# Minibinder edits against a Colletotrichum cyclin

The target was a cyclin from the Colletotrichum acutatum species complex.

Target sequence: MPDMSRFPDGIREMRPDIVRHLQVAHAMLGLLPETLFLSVNIVDRFCCEQSFCGEAYYKLIGCTALWIASKYIEAKGRVPSLKRLMQFIPEGYYRDERFFIRLEMDILTELK

Starting binder: SPEEVDEQTEKVLRDFREIRRLARARARSPSVSSSKRASAESQASFLRDLIAAQEEDRRRRRAA

Computed backbone of the complex, before any changes:
Amino acid sequence: MPDMSRFPDGIREMRPDIVRHLQVAHAMLGLLPETLFLSVNIVDRFCCEQSFCGEAYYKLIGCTALWIASKYIEAKGRVPSLKRLMQFIPEGYYRDERFFIRLEMDILTELK
Amino acid sequence: SPEEVDEQTEKVLRDFREIRRLARARARSPSVSSSKRASAESQASFLRDLIAAQEEDRRRRRAA
Repeated sequence: MPDMSRFPDGIREMRPDIVRHLQVAHAMLGLLPETLFLSVNIVDRFCCEQSFCGEAYYKLIGCTALWIASKYIEAKGRVPSLKRLMQFIPEGYYRDERFFIRLEMDILTELK
Repeated sequence: SPEEVDEQTEKVLRDFREIRRLARARARSPSVSSSKRASAESQASFLRDLIAAQEEDRRRRRAA
């Protein structure tokens, strides 16, 4: 269990739903268990560094983290496209690859 | 359903707007470290652009 005292207050309540969301996406994409574990680690580390987070923003972070983890763990041909990953984003969200690429850059910059 | 999508869009925009407001406030705070200021500025900039794109997409859907 990560040290929840280090996270923004709203994160503790939302984290179980976000982890469940990642588990569903991971299972449907057929990725390795290591990819799921790394994605959760990326989410926790990035959110610990964020000043503020909300449910919608958290879900975008989760999807992006799964993509980052896939690129590190999976064989090249097994890495899902952003288009496939965006299918796990609820319909009320604007789905544009450019924003996920920007968010990936921010996450990788923060976690270096 | 279209009604459910509209409700979700409003929830998403409300979430993004609140986070952006708080990030901007932190970026303007005189007591914030330069590292946290930079992070807050980046977060606010990202959300500014994302909110604008989400609003434009909703306008297009409503005009169709």

All structures and binding outcomes were computed predictions, not measurements.

## The target's Gly54–Tyr57 turn and Asp106–Glu110 patch

With D15Y and R26N, predicted binding was far weaker than for the starting design, which remained the incumbent. On binder helix 1, Asp15 had hydrogen-bonded to the backbone of target Glu55, Ala56 and Tyr57, while Arg26 had engaged target Ser51 and Phe52. The mutant could not be docked reliably. Aspartate suits the exposed amides at the start of a helix, an arrangement tyrosine probably could not reproduce.

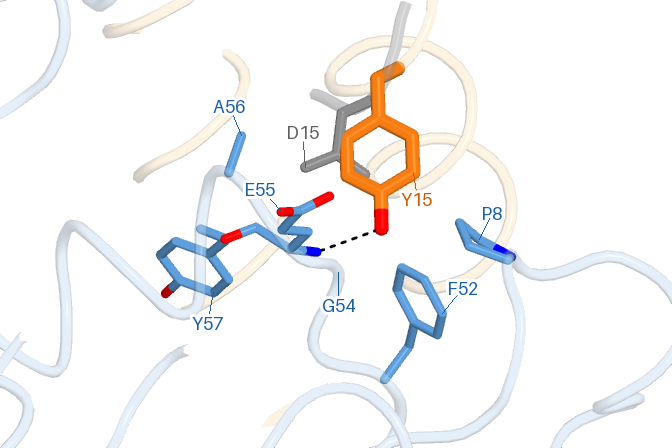
D15Y beside target Gly54, Glu55, Ala56 and Tyr57, with the old side chain gray, the new one orange and target residues blue. In every panel, a dashed line is a polar contact in that particular model; the text counts only contacts that most of the models share.

For the V5I and S42R mutant, predicted binding improved, and it became the incumbent. Binder Ile5 lay against target Glu91, as valine had. On helix 2, Ser42 had only grazed target Asp106, whereas arginine packed against it and formed a salt bridge with Glu110. A long cation suited this acidic patch, although neither edit was tested alone.

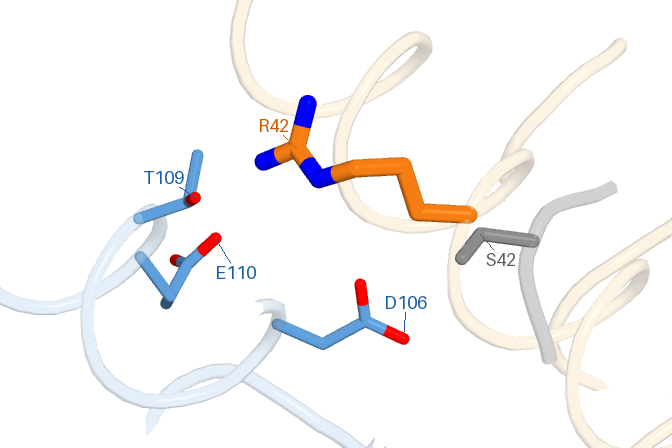
S42R near target Asp106, Thr109 and Glu110.

## The target face around Phe99 and Arg102

The edits S29H and A53F brought a decline in predicted binding. Binder loop position 29 made no stable contact before or after. Ala53 had fitted against target Tyr94 and Phe99, while phenylalanine met Asp96 and Phe99. Binder Asp15 and Phe16 also lost contacts despite gains elsewhere, suggesting that the larger ring shifted the binder.

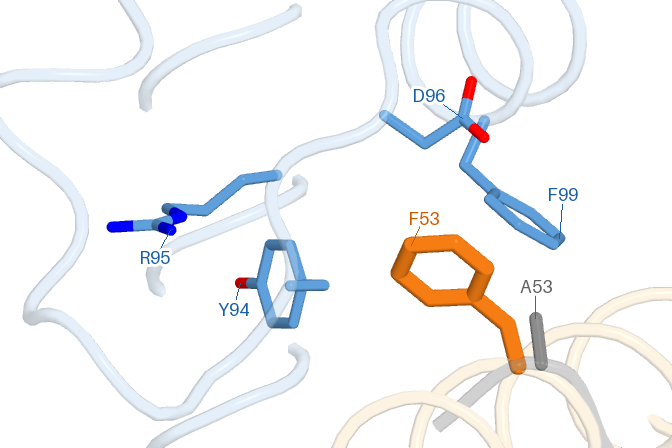
A53F among target Tyr94, Asp96 and Phe99.

The mutant carrying R42L and D49A was predicted to be a much weaker binder. Leu42 lost the salt bridge to target Glu110. Ala49 still touched target Phe99 but gave up aspartate's packing and salt bridge with Arg102. Removing complementary charges at both sites plausibly explained the loss.

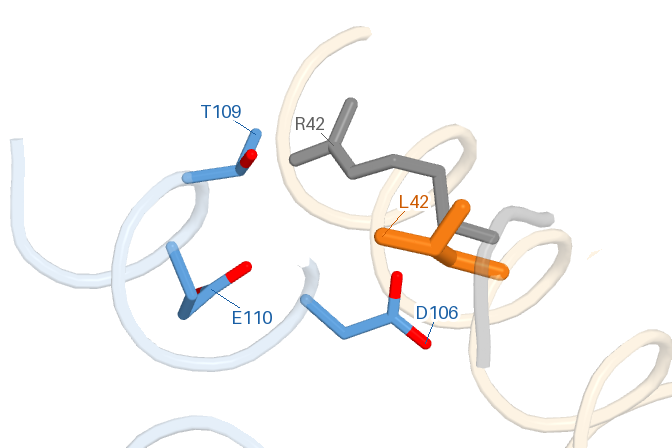
R42L near target Asp106, Thr109 and Glu110.

After S31P and F46R, modelled binding was severely impaired, and no dependable complex emerged. Binder Ser31 lay in the loop without lasting target contact, but Phe46 had nestled among target Tyr57, Phe99, Arg102 and Leu103. Placing a cation in this largely hydrophobic site, next to another arginine, was the likelier cause.

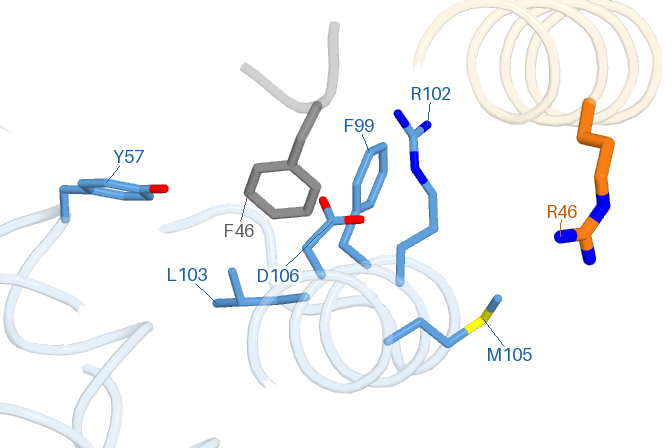
F46R, superimposed on the incumbent's pose, with target Tyr57, Phe99, Arg102 and Leu103.

## Target Glu49 and the Ala56–Tyr57 surface

Modelling suggested that, with K36Y and R42K, the binder retained its affinity. Tyr36 packed against target Glu49 in place of lysine's salt bridge, and Lys42 merely brushed Thr109. Binder Gln8 and Gln43 gained contacts as Asp15 lost some. Neither salt bridge appeared indispensable, but the incumbent was kept.

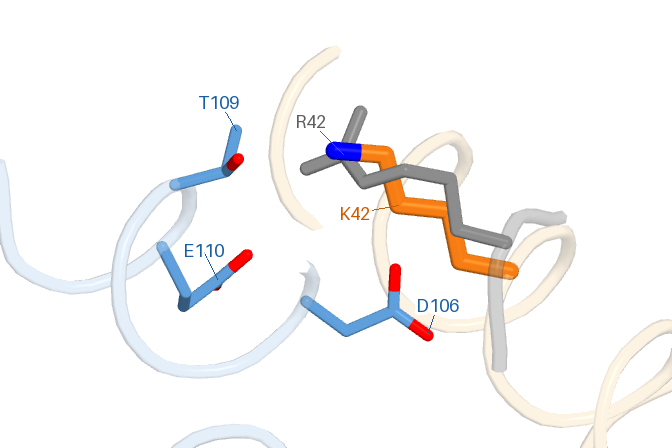
R42K near target Asp106, Thr109 and Glu110.

With F16V and S45A, predicted binding came out weaker than for the incumbent. Binder Phe16 had covered target Ala56, Tyr57 and Leu60, whereas valine scarcely reached Tyr57, and neighbouring Asp15 lost hydrogen bonds. Position 45 only skimmed target Arg102 in either form, so the lost aromatic bulk probably mattered more.

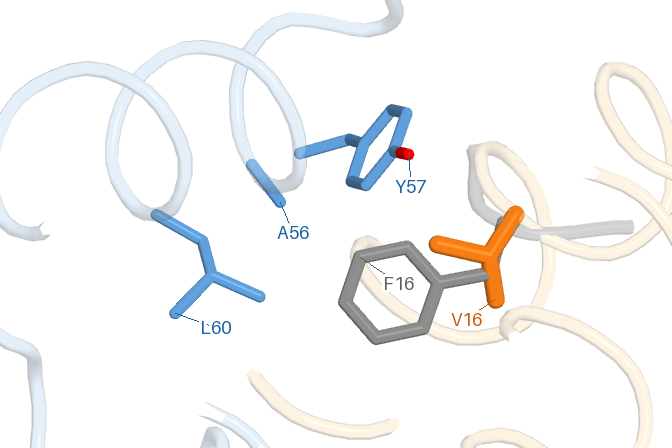
F16V against target Ala56, Tyr57 and Leu60.

For the I19M and Q43Y mutant, predicted binding deteriorated sharply. Binder Met19 kept target Phe52 and Tyr57 but lost Cys53. Tyr43 exchanged glutamine's hydrogen bond to target Gln50 for packing against the target's Phe46, Gln50 and Tyr57. Crowding near Tyr57 was possible, though the contacts alone did not explain so large a drop.

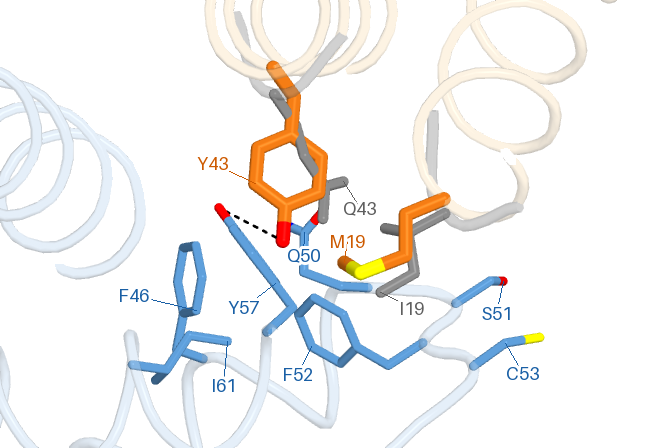
Q43Y and I19M near target Phe46, Gln50, Phe52, Cys53 and Tyr57.

The edits D15N and R42N led to a steep decline in predicted binding. Binder Asn15 still rested on target Gly54 and Ala56 but made no hydrogen bonds to the backbone, suggesting that aspartate's charge mattered as well as its shape. Asn42 also lost the link to target Glu110, and binder Arg48 came close to the like-charged target Arg102.

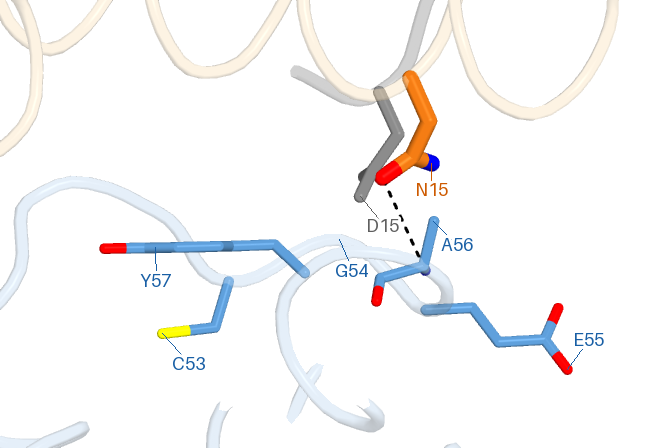
D15N beside target Gly54, Glu55, Ala56 and Tyr57.

With V12D and R42W, the mutant was expected to be a far weaker binder. Binder Val12 had sat against target Ala56 and Tyr93. Aspartate lost Tyr93, and binder Thr9 lost its hydrogen bond to the target's Gly92 backbone. Trp42 made only marginal contact with target Asp106. A carboxylate on the nonpolar patch probably unsettled helix 1.

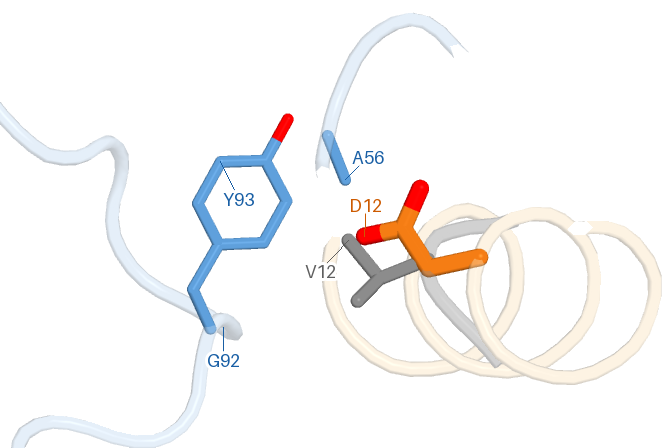
V12D near target Ala56, Gly92 and Tyr93.

The binder was changed by I5N and D15L, and modelled binding was impaired. Asn5 largely withdrew from target Glu91. Leu15 touched target Ala56, but its side chain could not hydrogen-bond to the backbone. Every replacement of Asp15 had thus accompanied a predicted loss, though always alongside another edit.

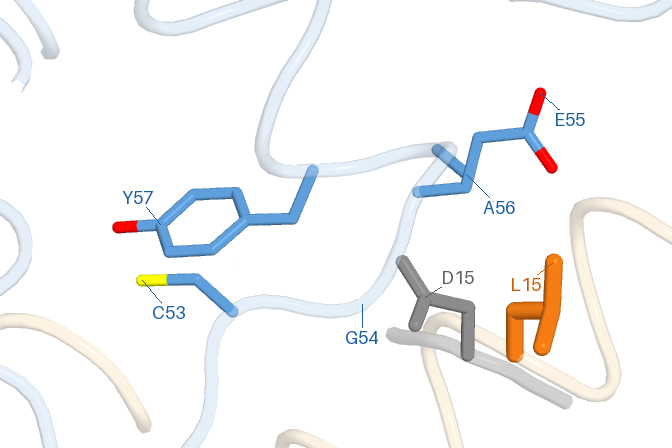
D15L beside target Gly54, Glu55, Ala56 and Tyr57.

## The target loop at Ser51 and Phe52

Modelling indicated that, with L22W and S45A, affinity stayed about the same. Binder Leu22 had no persistent contact in the incumbent, while tryptophan reached target Pro2, Met4 and Phe52. The backbone of binder Ala45 hydrogen-bonded to target Arg102. These added contacts brought no net benefit, and the incumbent stood.

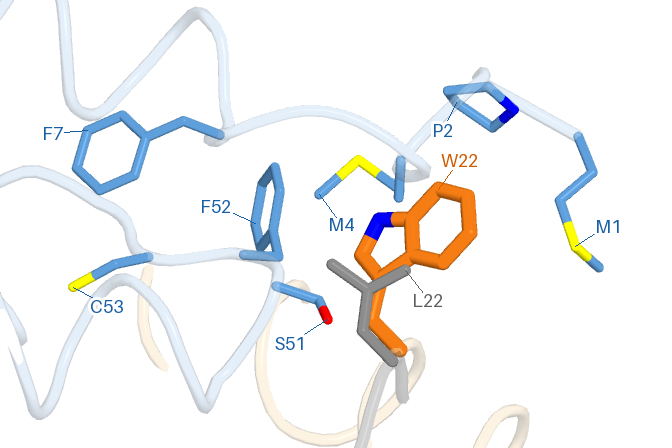
L22W near target Pro2, Met4 and Phe52.

With L22T and K36Y, predicted binding was weaker than for the incumbent. Binder Thr22 just grazed target Ser51, and Tyr36 lost lysine's salt bridge to Glu49 without the packing seen earlier. Because K36Y had been tolerated in another pairing, threonine, a poor helix former, may have contributed.

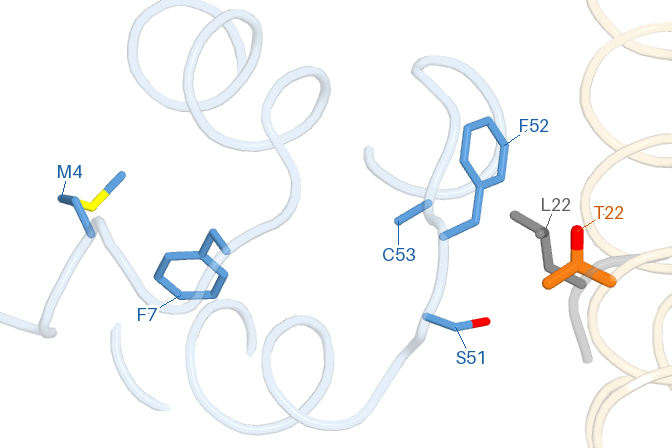
L22T near target Ser51 and Phe52.

For the I19V and Q43A mutant, predicted binding improved, making it the new incumbent. Binder Val19 preserved isoleucine's contacts with target Phe52, Cys53 and Tyr57. Ala43 gave up target Gln50 and Tyr57 but packed against Phe52, as binder Ala40 now did too. Smaller side chains seemingly let that ring settle between the helices, consistent with the predicted loss for methionine and tyrosine at these positions.

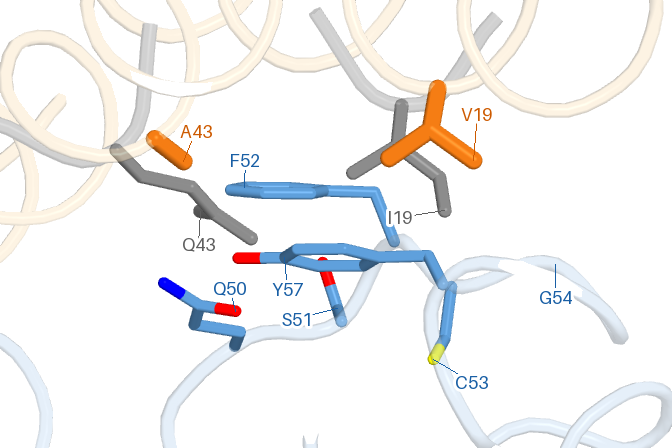
I19V and Q43A around target Gln50, Phe52, Cys53 and Tyr57.

The edits R26D and R42T produced essentially no change in predicted binding and were not carried forward. Binder Asp26 kept the hydrogen bond to target Ser51 but left Phe52. Thr42 retained only target Asp106, and binder Lys36 disengaged from target Glu49. The contacts did not explain why these losses were tolerated.

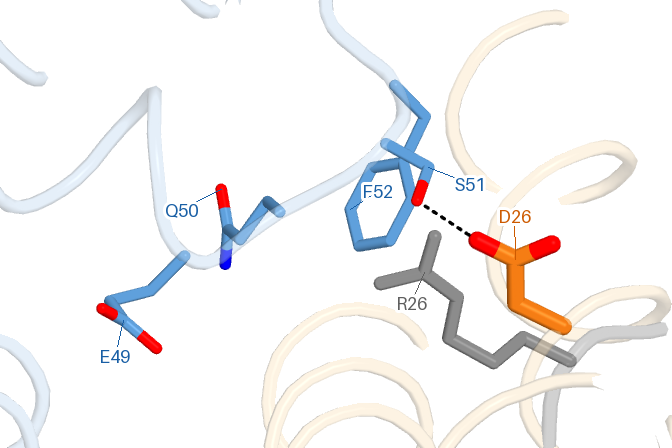
R26D near target Ser51 and Phe52.

## Binder helix 2 along target Tyr57 and Glu110

The mutant with R42K and L47I was predicted to be a weaker binder. Lys42 lost the salt bridge and made only glancing contact with target Asp106 and Thr109. Ile47 packed on target Tyr57 as leucine had, while binder Ile5 left target Glu91. Since R42K had appeared in a neutral mutant, isoleucine's branching may have fitted the helix less well, but the cause remained uncertain.

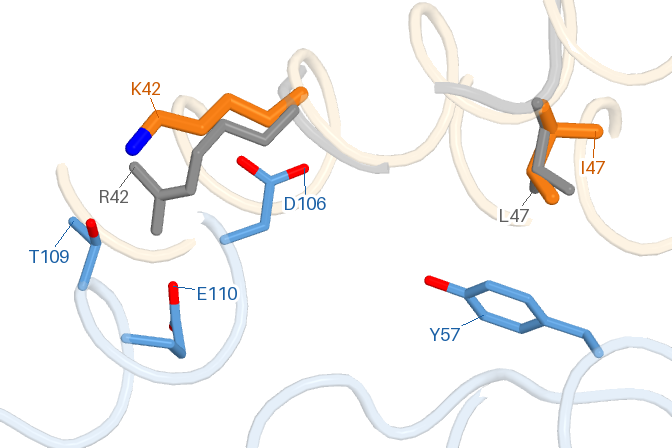
R42K and L47I with target Tyr57, Asp106, Thr109 and Glu110.

## The interface as a whole

The best design carried V5I, I19V, S42R and Q43A. It was predicted to bind far better than the starting design, with a confidently modelled interface.

Final binder: SPEEIDEQTEKVLRDFREVRRLARARARSPSVSSSKRASAERAASFLRDLIAAQEEDRRRRRAA

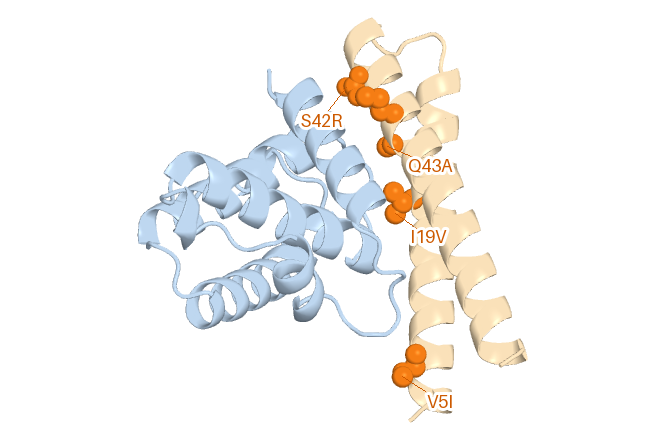
The final complex, with the target pale blue, the binder pale orange and side chains differing from the start as orange spheres.

Because edits came in pairs, the preferences at single positions were inferences. The predictions favored a binder core with aromatic Phe16 and Phe46 flanking target Tyr57, nonpolar Val12 against target Ala56 and Tyr93, and Asp15 accepting hydrogen bonds from the target's Glu55–Tyr57 backbone. They also favored small nonpolar side chains at binder positions 19 and 43, around target Phe52, and at 53, beside target Tyr94 and Phe99.

At the edges, the best model paired binder Asp49 with target Arg102, Arg42 with target Glu110 and Lys36 with target Glu49, although the latter two pairings were sometimes dispensable. Binder Thr9 and Gln54, never edited, hydrogen-bonded to the target backbone around Gly92. The predictions argued against charges at binder positions 12 and 46, replacing Asp15, shrinking Phe16, and adding bulk at 19, 43 or 53.